# A nanobody against a bacterial AIG2-like protein

The surface this nanobody covers is a patchwork of helices, strands and loops, where charged side chains mingle with tyrosines. It belongs to our target, a bacterial gamma-glutamylcyclotransferase AIG2-like domain-containing protein. All the structures here are modeled, so every effect on binding is a prediction and none is a measurement.

Here is the target: MRPELLFVYGTLRRGAGSRMHGLIARSGTFVGMATFQGLLYRIGTYPGAVASANPRHTVLGEIYRLRAPDFVFRRLDRYEGCGPGFGQDPEYARKRCPLTLASGEAVQAWIYLYIHHTEDLPLIPSGDFLHRSAR

And here is the starting nanobody: QVQLQESGGGLVQAGGSLRLSCAASGIIISKKTMAWYRQTPGKQRERIAIIASDGDTYYVDSVKGRFTISRDDAKNTMYLQMNSLIPEDTAVYYCNLYQQDDYARESFWGRGTQVTVSS

Predicted structure:
Amino acid sequence: MRPELLFVYGTLRRGAGSRMHGLIARSGTFVGMATFQGLLYRIGTYPGAVASANPRHTVLGEIYRLRAPDFVFRRLDRYEGCGPGFGQDPEYARKRCPLTLASGEAVQAWIYLYIHHTEDLPLIPSGDFLHRSAR
Amino acid sequence: QVQLQESGGGLVQAGGSLRLSCAASGIIISKKTMAWYRQTPGKQRERIAIIASDGDTYYVDSVKGRFTISRDDAKNTMYLQMNSLIPEDTAVYYCNLYQQDDYARESFWGRGTQVTVSS
Repeated sequence: MRPELLFVYGTLRRGAGSRMHGLIARSGTFVGMATFQGLLYRIGTYPGAVASANPRHTVLGEIYRLRAPDFVFRRLDRYEGCGPGFGQDPEYARKRCPLTLASGEAVQAWIYLYIHHTEDLPLIPSGDFLHRSAR
Repeated sequence: QVQLQESGGGLVQAGGSLRLSCAASGIIISKKTMAWYRQTPGKQRERIAIIASDGDTYYVDSVKGRFTISRDDAKNTMYLQMNSLIPEDTAVYYCNLYQQDDYARESFWGRGTQVTVSS
């Protein structure tokens, strides 16, 4: 069975304060740091990433290989307020996207992408939620 | 049981003003992220104003300078002051709140209030 990879860039990152990181850490193996080609926006105390066609736009995050992906995603979907059972205009959708590992290797991983418009949201210029220079 | 109740909509002539209210029960709105959305027939809901958990406010360009989002923690109520209304502001306006705990994010919506701006 092919392992499922998860990319986390926000509150689910190590050291970001969410208890749900513990679920990821118990149920998977840290693969490494990676970048997603996208822009990172701030919605109050939590972030949202959107894809970008510009390769200079990067979002920094962590990739985990999940041993029990169905179990983990059911809980992460609830944590993110999205997925098949949430038909009330969710902010995020879980999608498989190309990511770039620190080695330069391209991998496919699941990511929770922000799916509302961002016109009214401040950008996090660093692309790193844990290094938010502009508040 | 969380409930959001909008009020203050109605018919107003272009150039006029309305203040929408969103009264919340079953949750304390202080330090929550809340927003106003609007919807015209045949289109998806559009977020037009946010009051973030830290109190910062954000607006889409079409309402910036004319609309003001605010909240009164003592009354547990969010507001949208709408000035210089134009017919393009005609829509159903919805109150939205996101709540995050350790294990779930939940979205709560009001039923909406109609705003009609006549020329």

We number residues sequentially along each chain, without an antibody numbering scheme. Each step alters the parent sequence, meaning the best design so far, and is compared with it.

## The CDR3 flank and CDR2

We begin with S107→A, at a CDR3 serine that has no steady contact with the target. Predicted affinity is essentially unchanged. The alanine rests against target Q88, apparently adding little, and we keep the serine.

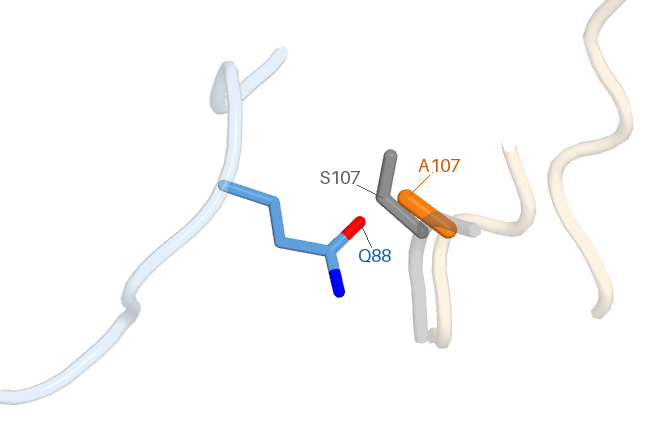
S107→A beside target Q88, with the old side chain gray, the new one orange and target residues blue. The close-ups each come from a single predicted structure, whose polar contacts are dashed; a bond that most other predictions lack is treated as absent in the text.

Next is D54→F in CDR2, where the aspartate forms a salt bridge with target R42. This variant ranks lower. The phenylalanine only grazes target T45, and binder D56 loses its own bridge to R42. The bulky ring probably finds too little to lie against, so the parent sequence stands.

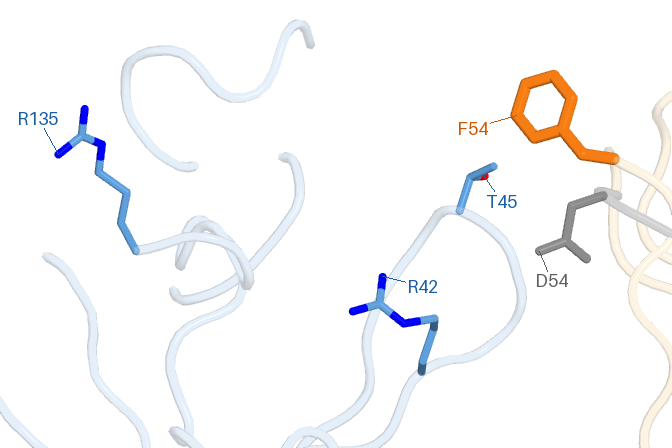
D54→F with target R42, T45 and R135.

Binder Y58 lies against target D120 and P122, and we try Y58→W. The substitution is predicted to diminish binding. The model cannot place this variant reliably, so we can only suspect that the larger ring fits poorly.

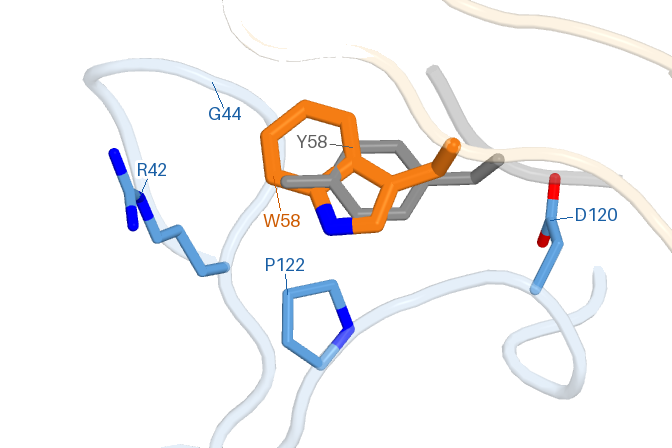
Y58→W with target R42, G44, D120 and P122.

Y58→L puts an aliphatic side chain at that same contact. Predicted affinity falls sharply, again without a dependable structure. Aromatic rings stack well on proline, and the two results suggest that tyrosine's particular size and shape suit this spot. We keep it.

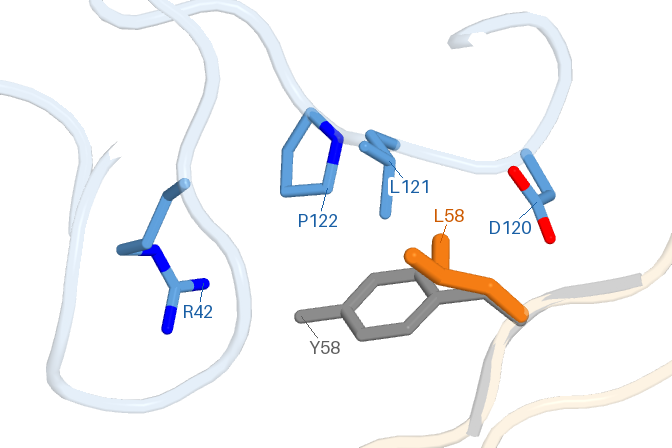
Y58→L, laid onto the parent's pose, with target R42, D120, L121 and P122.

## CDR3 and CDR1 around target Y46

Now consider R105→E. This CDR3 arginine hydrogen-bonds to target Y46, packs against Y46 and E80, and forms a salt bridge with E91, while its backbone pairs with that of target R78 and Y79. The variant is far less likely to bind, by the model, and its placement is uncertain. A negative charge beside two target glutamates is plausibly repelled.

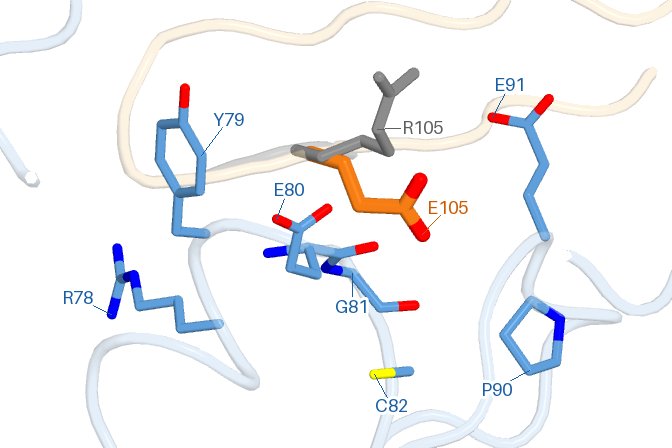
R105→E, laid onto the parent's pose, near target Y79, E80 and E91.

In CDR1, T33→I replaces a threonine that just brushes target I43 and Y46. Predicted affinity is lower, and no clear binding geometry emerges. Such light contacts don't explain the result, though the extra bulk or the missing hydroxyl may matter. Threonine stays.

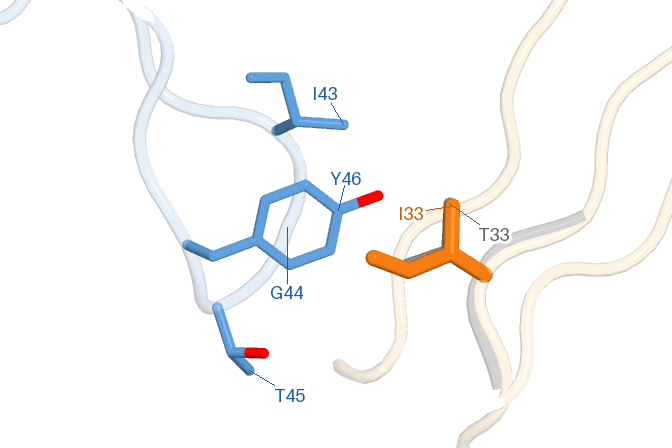
T33→I with target I43, G44, T45 and Y46.

R105→Q offers a neutral, polar replacement for the arginine that reaches target Y46 and E91. It ranks far lower, with no trustworthy pose. Glutamine brings no negative charge, so repulsion is unlikely to be the whole story at this position.

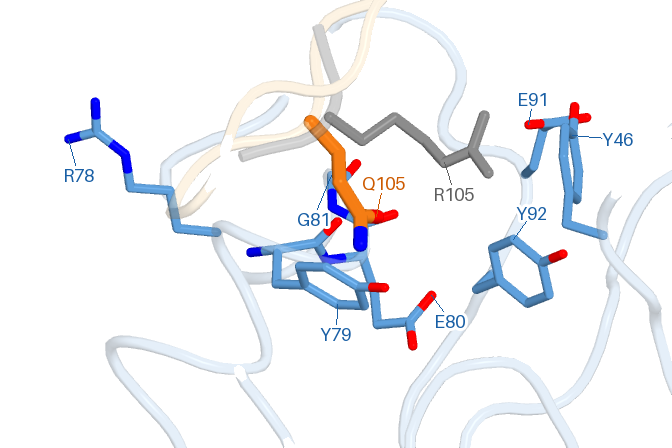
R105→Q, laid onto the parent's pose, near target Y46, E80 and E91.

R105→G removes that side chain altogether, leaving the backbone atoms that pair with target R78 and Y79. Predicted affinity drops steeply, and the complex is again ill defined. All three replacements lack arginine's reach and positive charge, which this site seems to need. R105 remains.

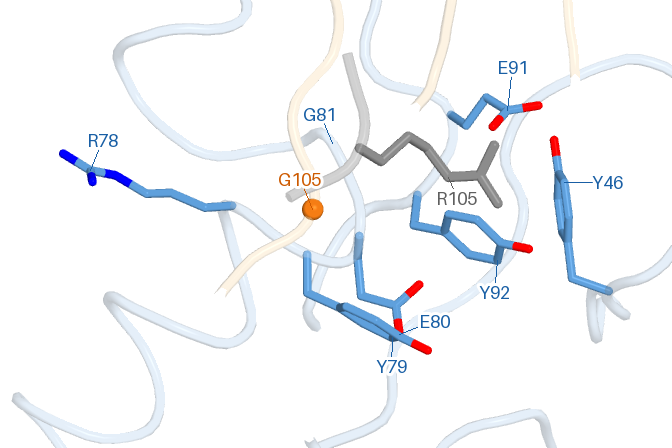
R105→G near target Y46, R78, Y79, E80 and E91.

## Across CDR3 and CDR2

Binder D102 leans on target R19 and forms a salt bridge with it. D102→L is predicted to diminish binding. The leucine makes only glancing contact with target R19, M20 and Y79, which probably cannot repay the lost charge pairing. We retain the aspartate.

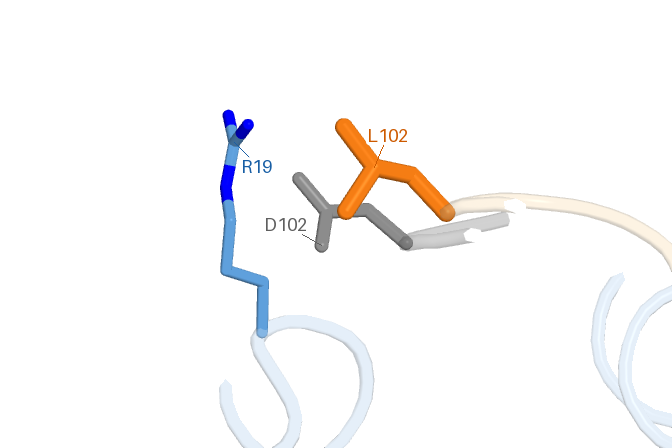
D102→L with target R19.

I50→D changes a CDR2 isoleucine that lightly touches target D120 and L121. Here predicted affinity is much lower, and the model settles on no convincing arrangement. A carboxylate would sit badly between an acid and a leucine, so even this faint contact may call for a hydrophobic residue. Isoleucine stays.

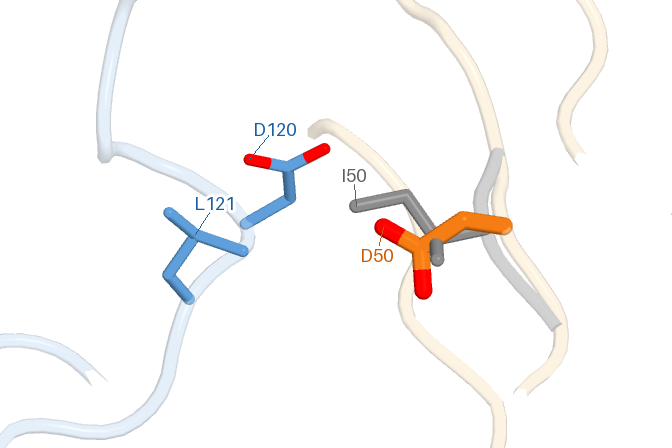
I50→D, laid onto the parent's pose, with target D120 and L121.

The next step combines S53→R/D102→G. The serine skims target G44 and T45, and the aspartate is the partner of target R19. The pair ranks far lower and yields no reliable structure. Losing the salt bridge is a plausible cost, as with leucine, but the new arginine could also contribute. Neither is carried forward.

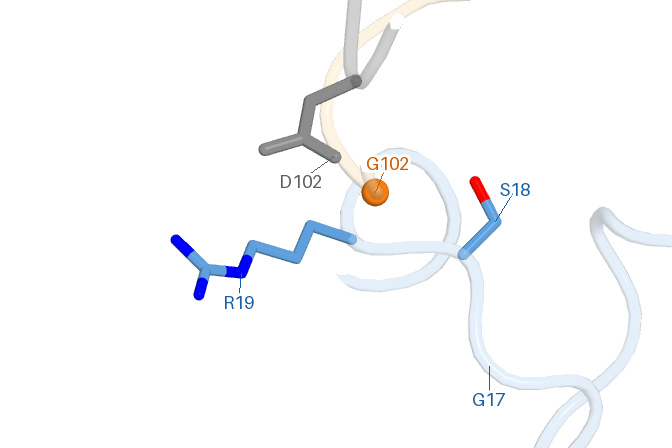
D102→G with target G17, S18 and R19.

Y98→R/Q100→N changes two CDR3 residues. Y98 hydrogen-bonds to the backbone of target D89 and lies against E91, while Q100 rests on target Y79 and hydrogen-bonds to its backbone. This variant is much less likely to bind, by the model, and its position is unresolved. Backbone hydrogen bonds demand precise reach, which either substitution could upset. The parent sequence is still our starting nanobody.

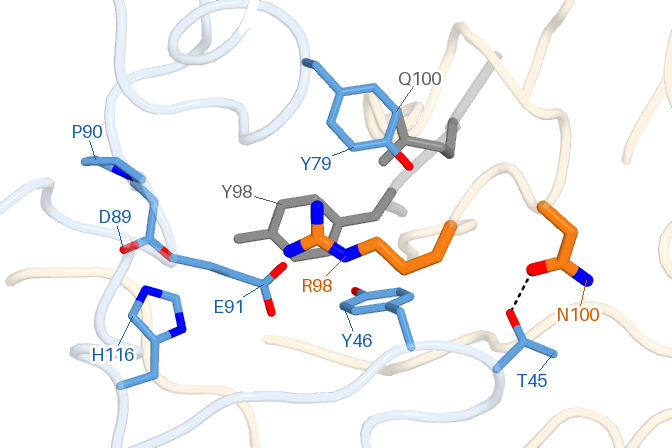
Y98→R/Q100→N near target Y79, D89, E91 and H116.

## The turn at target G44 and T45

D54→N swaps the aspartate paired with target R42 for its neutral amide. Predicted affinity rises, and this becomes the parent sequence. The asparagine settles against target G44 and T45, and binder Y58 gains a hydrogen bond to the G44 backbone. Both D54 and D56 lose their bridges to R42, just as with phenylalanine, so those bridges look dispensable. The likely difference is that a compact, polar side chain fits this turn.

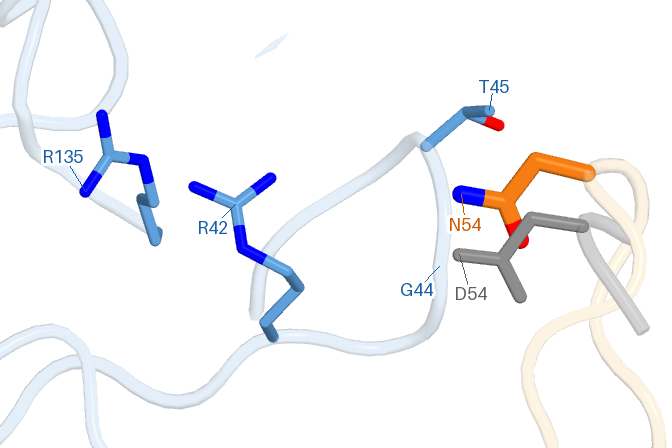
D54→N with target R42, G44, T45 and R135.

Next door we try S53→N, where the serine now hydrogen-bonds to target T45. The substitution is predicted to boost binding, and we carry it forward. Asparagine hydrogen-bonds to both the side chain and backbone of T45 and packs against T45 and Y46. Binder T33 also gains a hydrogen bond to target Y46. The amide's longer reach probably lets it engage more of the turn.

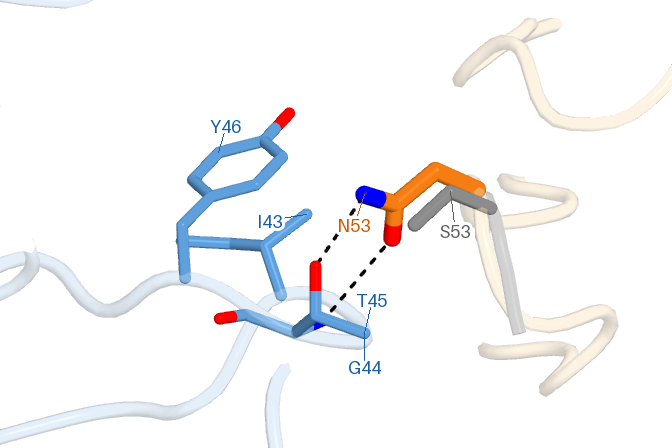
S53→N with target I43, G44, T45 and Y46.

Then comes A52→M/D101→A. The alanine has only slight contact with target I43 and G44, as does the aspartate with target Y79. The pair ranks higher and joins the parent sequence. Methionine spreads across target R42, I43 and P122, while A101 still hardly meets Y79. Elsewhere, binder T33, Y37 and R47 gain packing, though some hydrogen bonds go, including those from T33 to target Y46 and N53 to the T45 backbone. Filling space with a flexible, hydrophobic side chain is an attractive explanation, but removing the charge at 101 may also help.

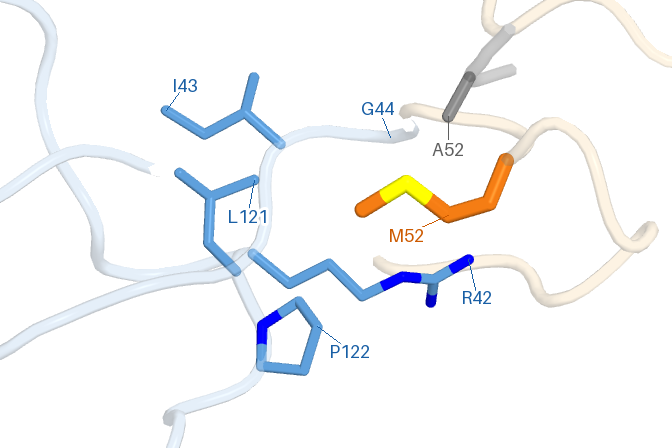
A52→M with target R42, I43, G44, L121 and P122.

## Packing contacts in CDR2 and CDR3

M52→T/Y103→Q replaces the methionine lying across target R42, I43 and P122, together with a tyrosine resting on target M20. Predicted affinity falls a long way, so we keep both parent residues. Threonine reaches only target I43 and G44, and glutamine merely skirts M20 and nearby helical residues. Binder Y37 loses its hold on target H116, although T33 and N53 regain hydrogen bonds. Lost packing seems to outweigh those bonds, but we cannot divide the cost between the substitutions.

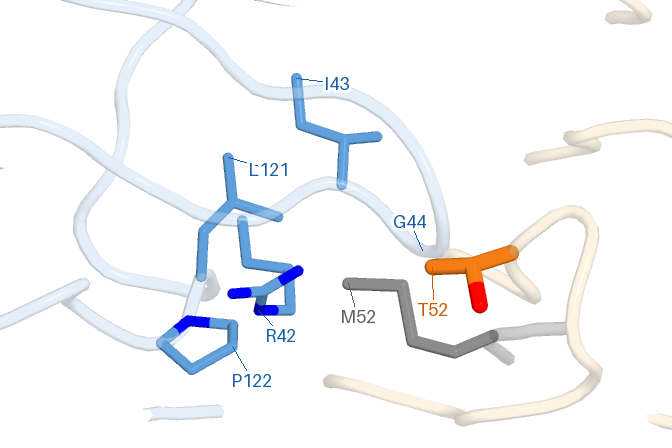
M52→T with target R42, I43, G44, L121 and P122.

S107→P alters a serine that now sits at the fringe of target F86 and Q88. The variant is less likely to bind, by the model. Proline packs against F86, but binder D61 loses its backbone hydrogen bond to target E119, and binder Y98 no longer packs on target H116. Since alanine made no real difference earlier, proline's rigid backbone may be shifting the fit. Serine stays.

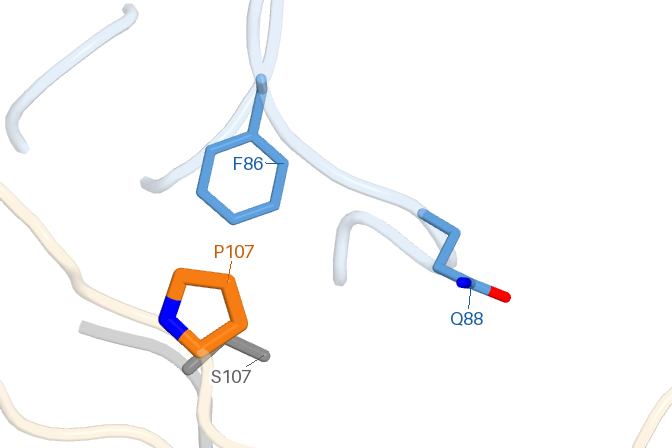
S107→P with target F86 and Q88.

## What this surface asks of a binder

The best design carries A52→M/S53→N/D54→N/D101→A. It ranks far higher than the start, and its interface is modeled with confidence.

Its sequence is: QVQLQESGGGLVQAGGSLRLSCAASGIIISKKTMAWYRQTPGKQRERIAIIMNNGDTYYVDSVKGRFTISRDDAKNTMYLQMNSLIPEDTAVYYCNLYQQADYARESFWGRGTQVTVSS

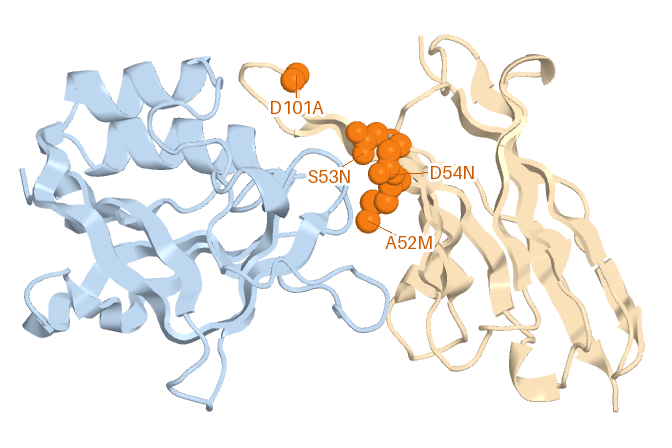
The final complex, with the target pale blue, the binder pale orange and side chains that differ from the start as orange spheres.

In CDR3, the predictions favor arginine at 105, beside target Y46, E80 and E91, and aspartate at 102, facing target R19. They also support keeping binder Y98, Q100 and Y103, although these change only in pairs.

In CDR2, they favor tyrosine at 58 against target P122, hydrophobic isoleucine at 50 against target L121, and neutral asparagines at 53 and 54 by the target's G44–T45 turn. Methionine at 52 packs well, but shares its credit with alanine at 101.

The framework makes contacts too, untested here by substitution: binder Y37 meets target H116, R45 pairs with target D89, and R47 with target D120.

The predictions argue against acids at binder positions 50 and 105, glutamine or glycine at 105, a bulky ring at 54, tryptophan or leucine at 58, isoleucine at 33 and proline at 107. Overall, they favor preserving CDR3's charge pairs while fitting CDR2 closely to the target with neutral side chains.